The binder covers a surface of the CHC2 zinc finger domain-containing protein from Lysobacter where helices and loops meet, offering nonpolar side chains, exposed backbone and several charges. The binder is a nanobody, with recognition loops CDR1, CDR2 and CDR3. Both chains are numbered sequentially, without an antibody numbering scheme.

Target sequence, possibly one domain of the protein: MLPEPQSYFGQRVIGLRKPNAAGWAQGQCPFHRDLGAAFRVNLKWERPWWHCHGSPSCGSGGMVDFHSRLYGLTFEEAVAELLQGAA

Starting nanobody: QVQLVESGGRLVQTGGSLRLSCAASGDIRRVALLGWFRQAPGKEREFVAAIIRNTGNTYYADSVAGRFTISRDNAKNTVALQMNSLKPEDTAIYYCAANREVRYSDEYDYWGQGTQVTVSS

Co-folded model of the target and the binder:
């Protein structure tokens, strides 16, 4: 079972705000030098989806893609860690 | 388990510079954040600087911004803190710390033993 999204991203994205009515939360992107709140994630969808609004953008993806990129893991390694509740 | 060993702390004059180093070993693939904290006598341990191991993003406490620079060498699993324009209030034991999550709090998963930095007037 994948981690609960708000807790997961809140522990890994500095300054992550509460989601708005449409489910979008914003915070400081961990993938580039972000002095604003370029990181956006939808926390109310069944599968969380994030996007970096930086210039240039760091990309987008799901929780597995975020985990893989943050820790430098393969997709398969990130899946295994997330399903075991390790994060 | 992750082991952290600091080095480089010593006595320096006000206005001087010092470079601290921290060697990390063990299961570092699960470490998101490496950082430095400090504790002066009679005070609580406070955040100094941190770097995301894989991406290189850096974060600094306001009190050290512009004077200190954190860097890492992933090939050697080391993190360094270059401290310039040192002041007596920088006197403290400096701790290397590592965390599996990304946050400023002092609840990191792993800690070194500390290295003493003393800045004389």
């Amino acid at each position: 079972m994948l981690p609960e999204p708000q807790s997961y991203f809140g522990q890994r994205v500095i300054g992550l705000r509460k989601p708005n009515a449409a489910g979008w939360a914003q915070g400081q992107c961990p993938f580039h030098r972000d002095l604003g709140a370029a990181f956006r994630v939808n926390l109310k969808w069944e599968r969380p989806w994030w996007h970096c609004h930086g210039s240039p953008s760091c990309g987008s993806g799901g929780m597995v893609d975020f985990h893989s990129r943050l820790y430098g893991l393969t997709f398969e390694e990130a899946v295994a860690e997330l399903l075991q509740g390790a994060a | 388990q992750v082991q952290l060993v600091e080095s480089g702390g010593r006595l320096v004059q006000t206005g001087g510079s010092l470079r601290l180093s921290c060697a990390a070993s063990g299961d570092i693939r699960r470490v998101a954040l490496l950082g430095w904290f400090r504790q002066a006598p009679g005070k609580e341990r406070e955040f100094v600087a941190a770097i995301i191991r894989n991406t290189g993003n850096t974060y600094y406490a306001d009190s050290v911004a512009g004077r200190f620079t954190i860097s890492r060498d992933n090939a050697k699993n080391t993190v360094a803190l270059q401290m310039n324009s040192l002041k007596p209030e920088d006197t403290a034991i400096y701790y290397c710390a590592a965390n599996r999550e990304v946050r400023y709090s002092d609840e990191y998963d792993y800690w070194g033993q500390g290295t003493q930095v003393t800045v004389s007037s």

At the outset, CDR1 lies by the target's Tyr71, Glu77 and Glu81. CDR2 meets the stretches from Cys29 to His32 and from Arg69 to Tyr71, while CDR3 reaches Gln11, Arg12 and Ile14. Every structure and effect described here is computed, and none is measured. Each variant is compared with the parent sequence, the best design up to that point.

## N57L

Q: What does N57L do, putting a nonpolar side chain in place of an amide in CDR2?

A: Computed binding goes up, and the edit is kept. Asn57 hydrogen-bonds to the target backbone at Cys29, Pro30 and His32. Leucine gives up those bonds, stays against Pro30 and His32, and reaches Arg33, while the binder's Thr55 loses its contacts with Pro30 and Phe31. Nonpolar contact may be worth more here than bonds that water could also supply.

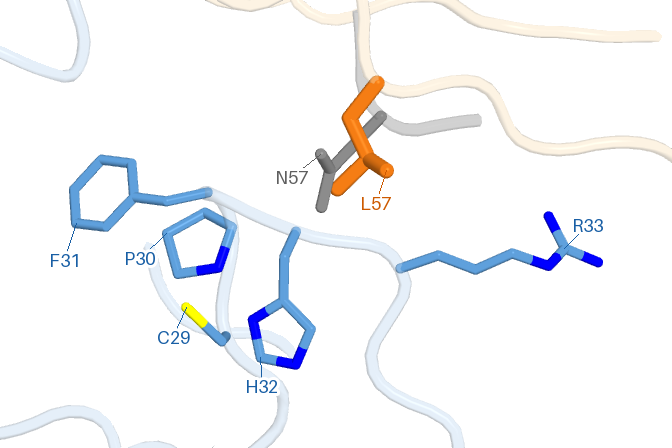
N57L beside target Cys29 to Arg33, with the old side chain gray, the new one orange and target residues blue. Only one of the repeated predictions is pictured each time, with dashes for its possible hydrogen bonds; a bond that most other predictions lack is treated as absent in the text.

## R53N

Q: How does the shorter, uncharged side chain of R53N fare in CDR2?

A: The predicted effect is strongly negative. Arg53 donates a hydrogen bond to the backbone of target Tyr71, which asparagine may be too short to reach. The variant has no reliably modelled position on the target, so this remains an inference.

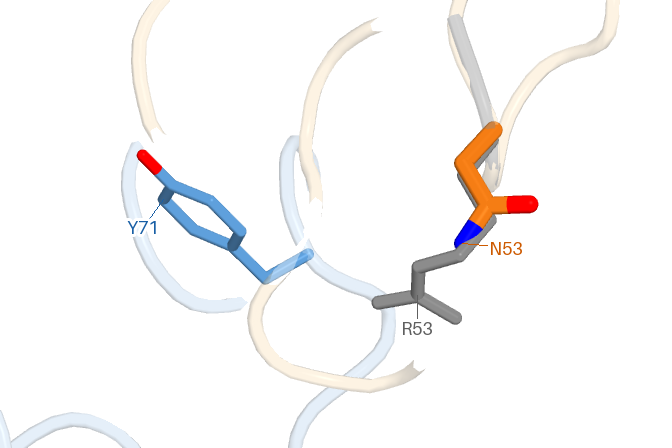
R53N with target Tyr71.

## N54D

Q: N54D keeps the shape of a CDR2 side chain but adds a negative charge. What follows?

A: Computed binding drops sharply, leaving the complex uncertain. Asn54 lies against the target's Tyr71 and Gly72 and hydrogen-bonds to the backbone of Arg69. An amide can donate to a backbone carbonyl and a carboxylate cannot, which may account for the loss.

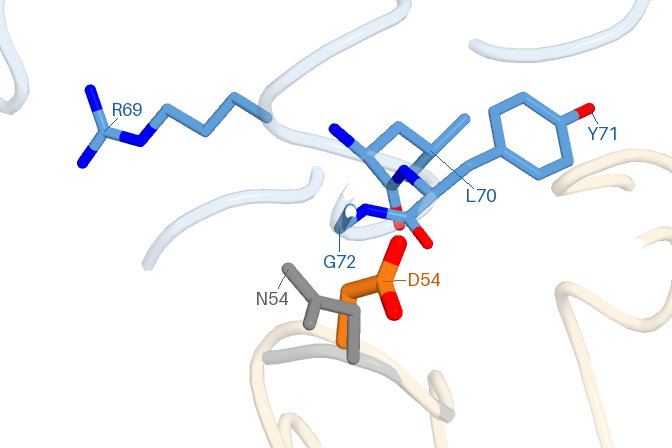
N54D laid onto the parent's pose, with target Arg69 to Gly72.

## L57A

Q: What happens when L57A trims the new leucine to a methyl group?

A: The variant comes out ahead in the prediction and becomes the parent sequence. Ala57 nestles against the target's Pro30, Phe31 and His32. The binder's Thr55 regains its hydrogen bond to Pro30 and its contact with Phe31, and framework Tyr60 now meets Arg33. Less bulk seems to let the whole loop settle.

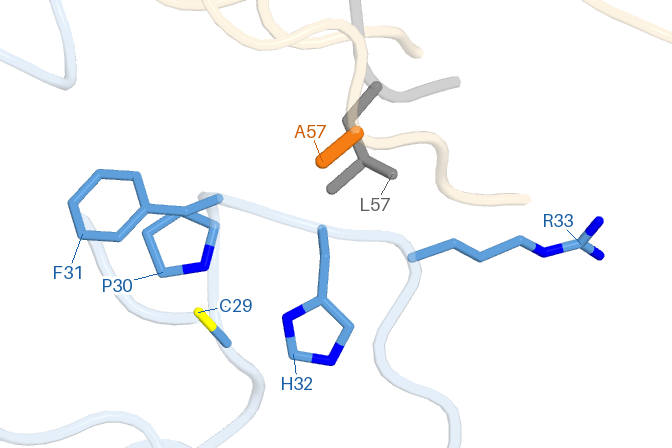
L57A with target Cys29 to Arg33.

## N54L

Q: And if N54L makes CDR2 position 54 nonpolar?

A: The calculation heavily disfavors it and finds no dependable arrangement of the chains. Leucine is close to asparagine in size, but its side chain cannot bond to the backbone of target Arg69. Together with the aspartate result, this suggests a need for a hydrogen-bond donor.

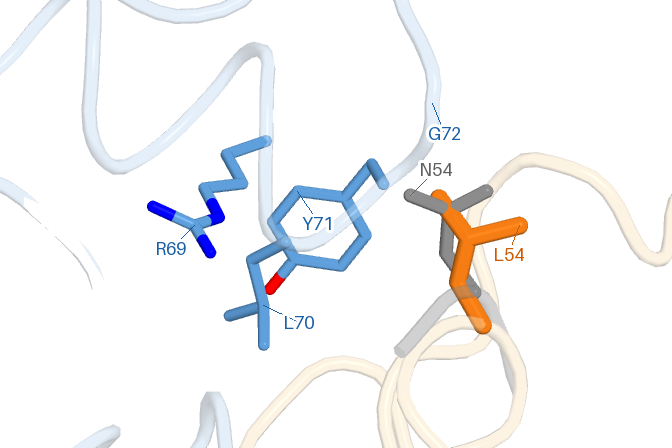
N54L with target Arg69 to Gly72.

## R29G

Q: R29G removes a CDR1 side chain altogether. With what result?

A: It is predicted to impair binding severely. Arg29 forms a salt bridge with target Glu77, and without it the nanobody cannot be placed with confidence. The missing charge is a likely cause, though glycine may also loosen the loop.

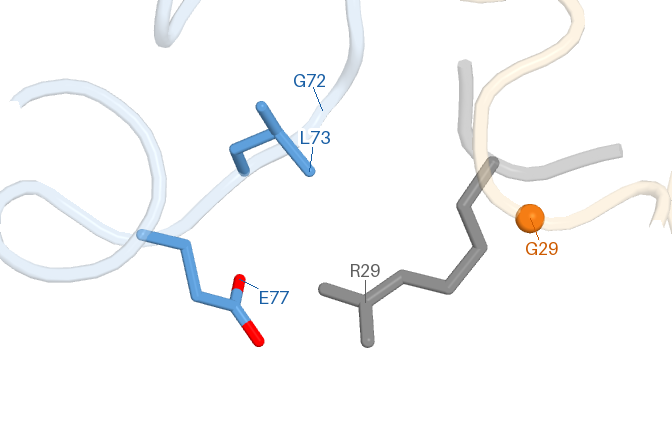
R29G laid onto the parent's pose, with target Gly72, Leu73 and Glu77.

## Y104L

Q: How does Y104L, from aromatic to aliphatic in CDR3, compare?

A: The predicted effect is positive, so leucine is carried forward. Both side chains rest against target Ile14, and the contacts alone do not explain the gain. Leucine may simply fit this branched, nonpolar neighbor better.

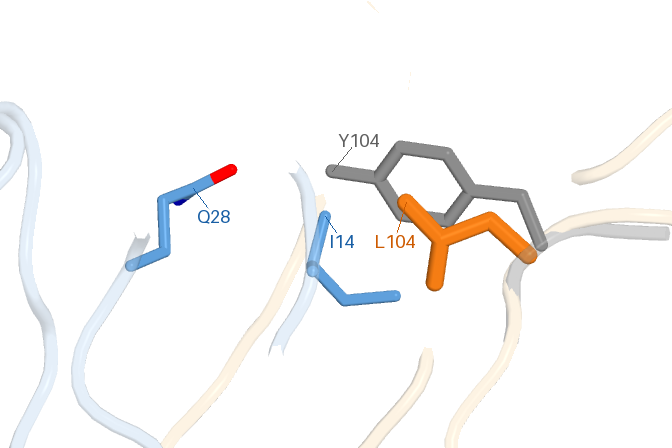
Y104L with target Ile14 and Gln28.

## V31I

Q: What does the extra carbon of V31I do in CDR1?

A: Computed binding is essentially unchanged, and valine stays. Either residue only grazes target Tyr71, so the added carbon probably has little to press against.

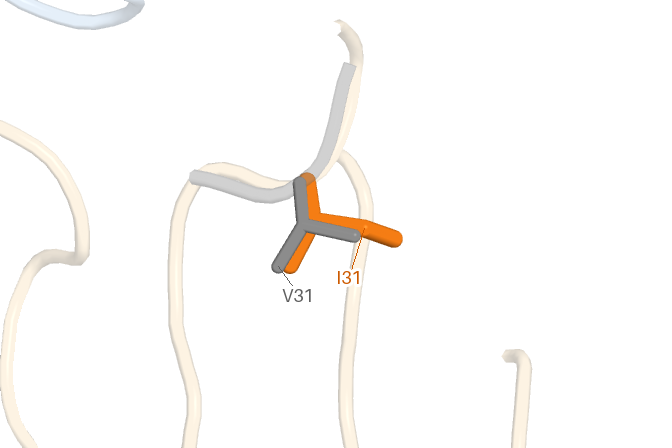
V31I, with no target residue near enough to draw.

## A32I

Q: Next door, A32I enlarges a small CDR1 side chain. How does it fare?

A: It comes out far behind in the prediction. Like alanine, isoleucine touches the target's Leu70 and Tyr71, but other contacts give way. The binder's Arg53 loses its bond to Tyr71, Asn54 leaves Gly72, and Val102 leaves Leu70. The added bulk appears to prop the surfaces apart.

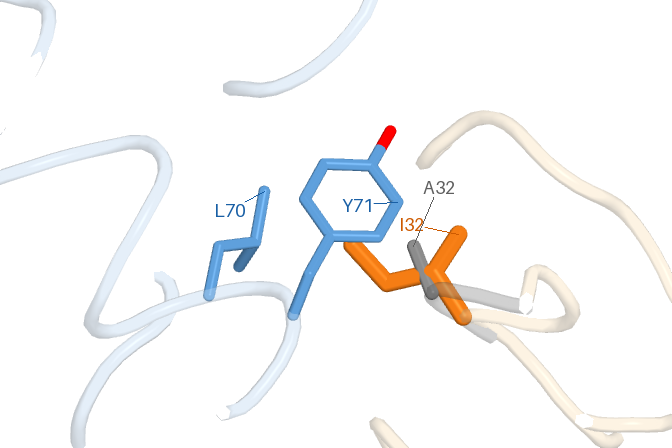
A32I with target Leu70 and Tyr71.

## R100K

Q: R100K exchanges one positive side chain for another in CDR3. What changes?

A: The predicted effect is neutral, and the parent sequence stands. Position 100 hydrogen-bonds to target Tyr71 through its own backbone, which lysine does just as arginine does.

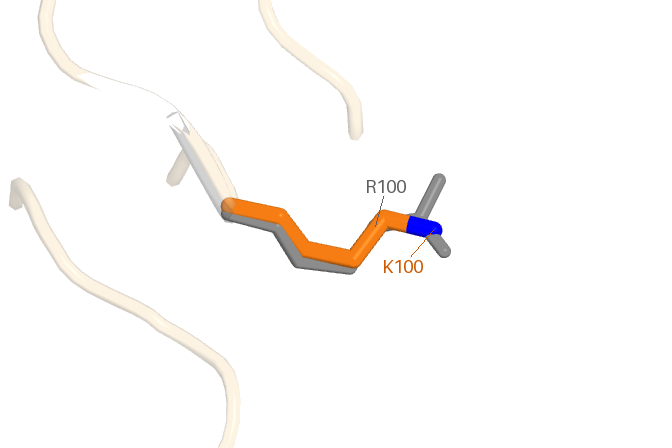
R100K, with no target residue within drawing range.

## I52E

Q: What comes of placing an acid in CDR2 with I52E?

A: Computed binding falls steeply, and no trustworthy complex emerges. Ile52 sits against target Leu70. Glutamate would presumably have to shed water beside this nonpolar residue, with no opposite charge to compensate.

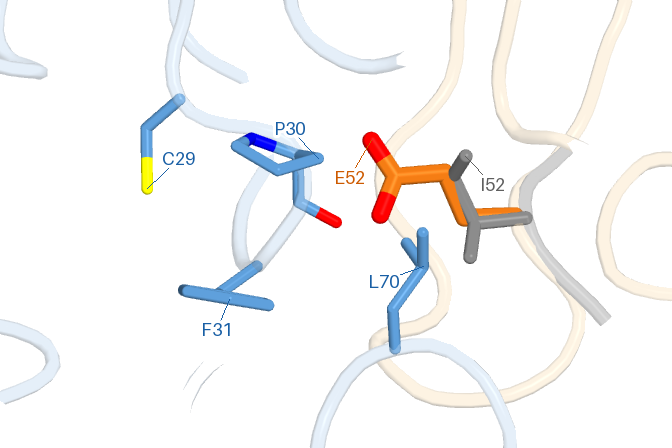
I52E laid onto the parent's pose, with target Cys29, Pro30, Phe31 and Leu70.

## A32R

Q: How does CDR1 respond to the long, positive side chain of A32R?

A: The edit is strongly disfavored by the calculation. Arg32 keeps alanine's contact with target Tyr71 and gains a salt bridge to Glu81, but leaves Leu70. The nanobody shifts, parting its Asn54 from Tyr71 and Gly72 and breaking the bond from its Thr55 to Pro30. As with isoleucine, size seems to be the trouble.

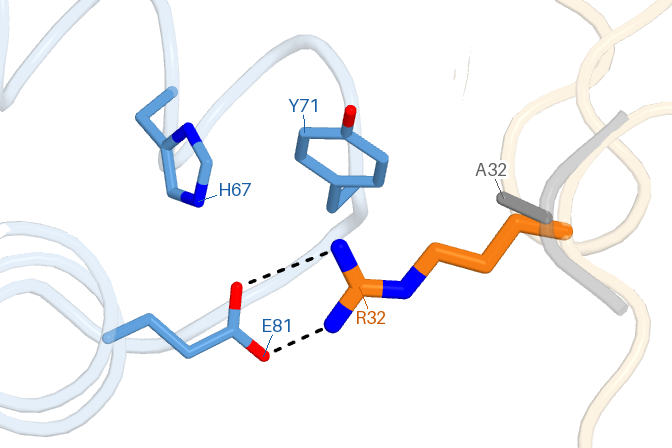
A32R with the parent laid onto the new pose, showing target His67, Tyr71 and Glu81.

## V102P

Q: V102P introduces proline into CDR3. What is the effect?

A: A large loss of binding is predicted. Val102 makes a backbone-to-backbone hydrogen bond with target Gln11 and touches Arg12, Ile14 and Leu70. Proline, which has no backbone NH, loses that bond and the Ile14 contact. A new salt bridge from the binder's Glu101 to Arg12 evidently does not make up for them.

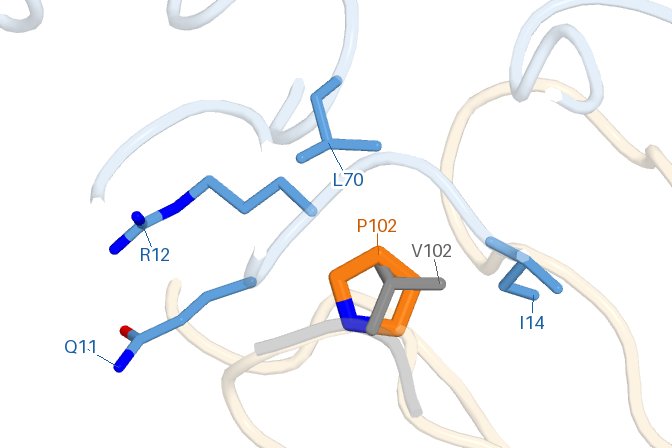
V102P with target Gln11, Arg12, Ile14 and Leu70.

## E101D

Q: What happens when E101D shortens a CDR3 acid by one carbon?

A: Computed binding goes down. Both acids lie against target Gln11, but in the variant the binder's Ala32 loses touch with Leu70. A subtle change in seating is possible, although the local contacts offer no clear reason.

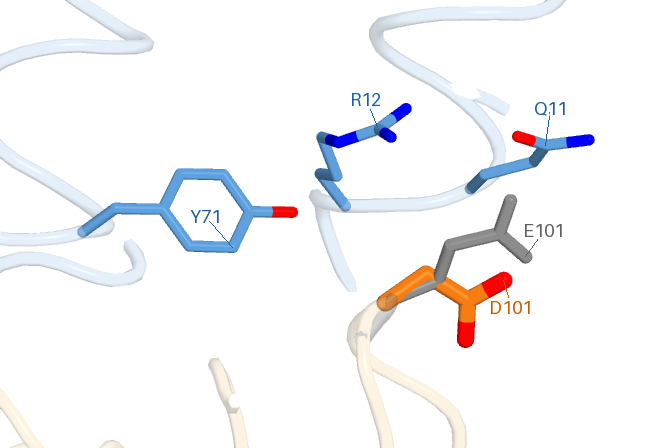
E101D with target Gln11, Arg12 and Tyr71.

## A57R

Q: Back in CDR2, how does arginine compare with alanine in A57R?

A: It comes out behind in the prediction. Arg57 adds hydrogen bonds to target Gln28 and the Cys29 backbone, but loses alanine's contact with Phe31. The binder's Tyr60 leaves target Arg33, and the binder's Arg72 now lies near that same positive residue. Bulk and repulsion may outweigh the new bonds.

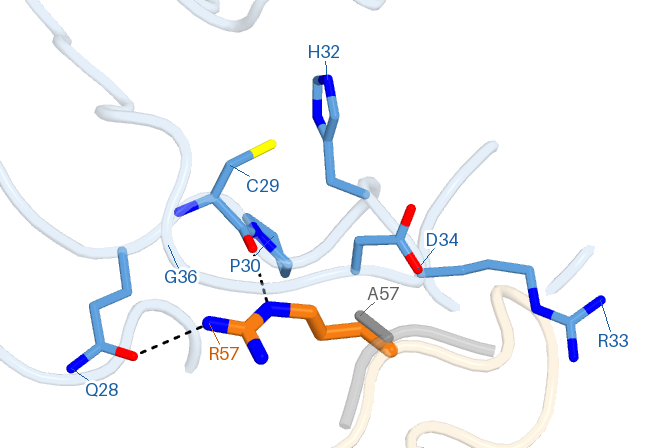
A57R with target Gln28, Cys29, Pro30, His32, Arg33, Asp34 and Gly36.

## T55L

Q: What does T55L do, trading a CDR2 hydroxyl for a larger nonpolar group?

A: The predicted effect is markedly negative. Leucine keeps threonine's contact with target Phe31 and adds Arg69, but loses the hydrogen bond to the Pro30 backbone. That bond also disappears in the favored N57L variant, so leucine's bulk may share the blame.

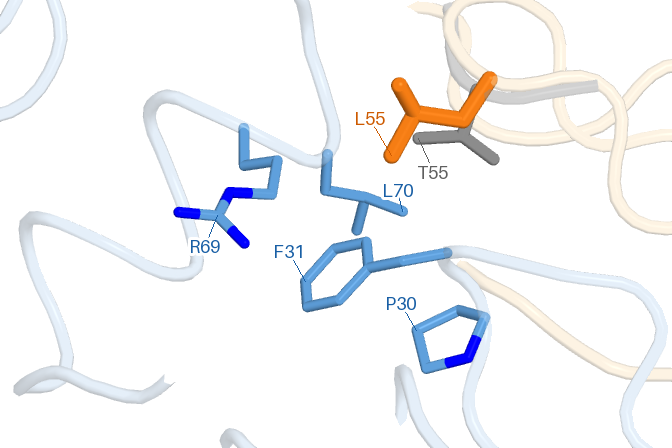
T55L with target Pro30, Phe31, Arg69 and Leu70.

## T58V

Q: T58V swaps a CDR2 hydroxyl for a methyl of similar size. What follows?

A: The variant finishes about level in the prediction and is not adopted. Thr58 skims target Arg33, and valine makes fuller contact, apparently to little benefit.

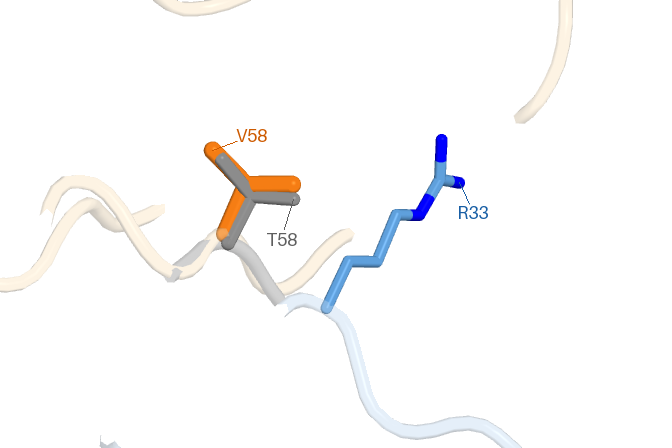
T58V with target Arg33.

## R30K

Q: How does lysine compare with arginine in the CDR1 edit R30K?

A: Computed binding holds roughly steady, and arginine remains. Arg30 lies against target Glu81 and forms a salt bridge with it, whereas lysine only brushes Glu81 and Tyr71. This bridge seems dispensable, at least while the positive charge is retained.

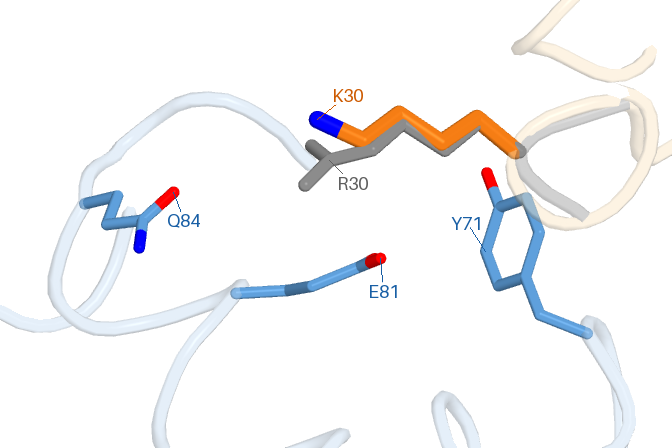
R30K with target Tyr71, Glu81 and Gln84.

## The resulting design

The best design differs from the start by N57A, reached through leucine, and Y104L. It comes out far ahead of the start in the prediction, with a confidently modelled interface.

Final nanobody: QVQLVESGGRLVQTGGSLRLSCAASGDIRRVALLGWFRQAPGKEREFVAAIIRNTGATYYADSVAGRFTISRDNAKNTVALQMNSLKPEDTAIYYCAANREVRLSDEYDYWGQGTQVTVSS

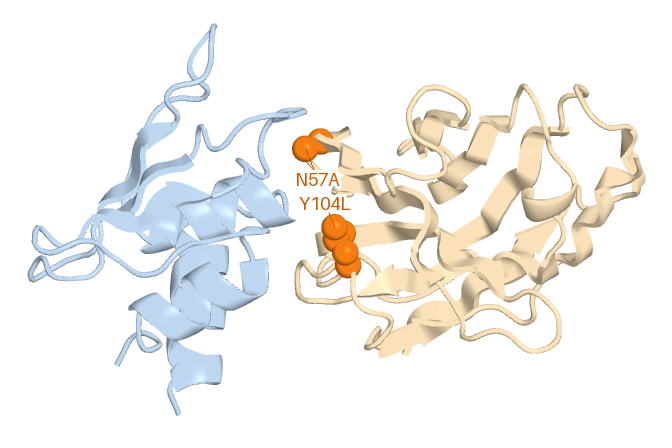
The final complex, with the target pale blue, the binder pale orange and the changed side chains as orange spheres.

## What the target wants

The predictions favor a close nonpolar fit around the target's Leu70, Tyr71 and Ile14, supplied by the binder's small Ala32, Ile52, Val102 and Leu104. Against target Pro30 to His32, alanine is the most favored of the residues tried at binder position 57.

They also favor hydrogen bonds to the target backbone, from Arg53 to Tyr71, Asn54 to Arg69, Thr55 to Pro30 and the Val102 backbone to Gln11. Arg29 is preferred opposite target Glu77, and glutamate over aspartate at binder position 101. Binder positions 30, 31, 58 and 100 tolerate the conservative edits tried.

The calculations argue against bulk at binder positions 32, 55 and 57, acids at 52 and 54, leucine at 54, shortening Arg29 or Arg53, and proline at 102. On this surface, an added salt bridge or hydrogen bond is not predicted to pay when it disturbs the surrounding fit.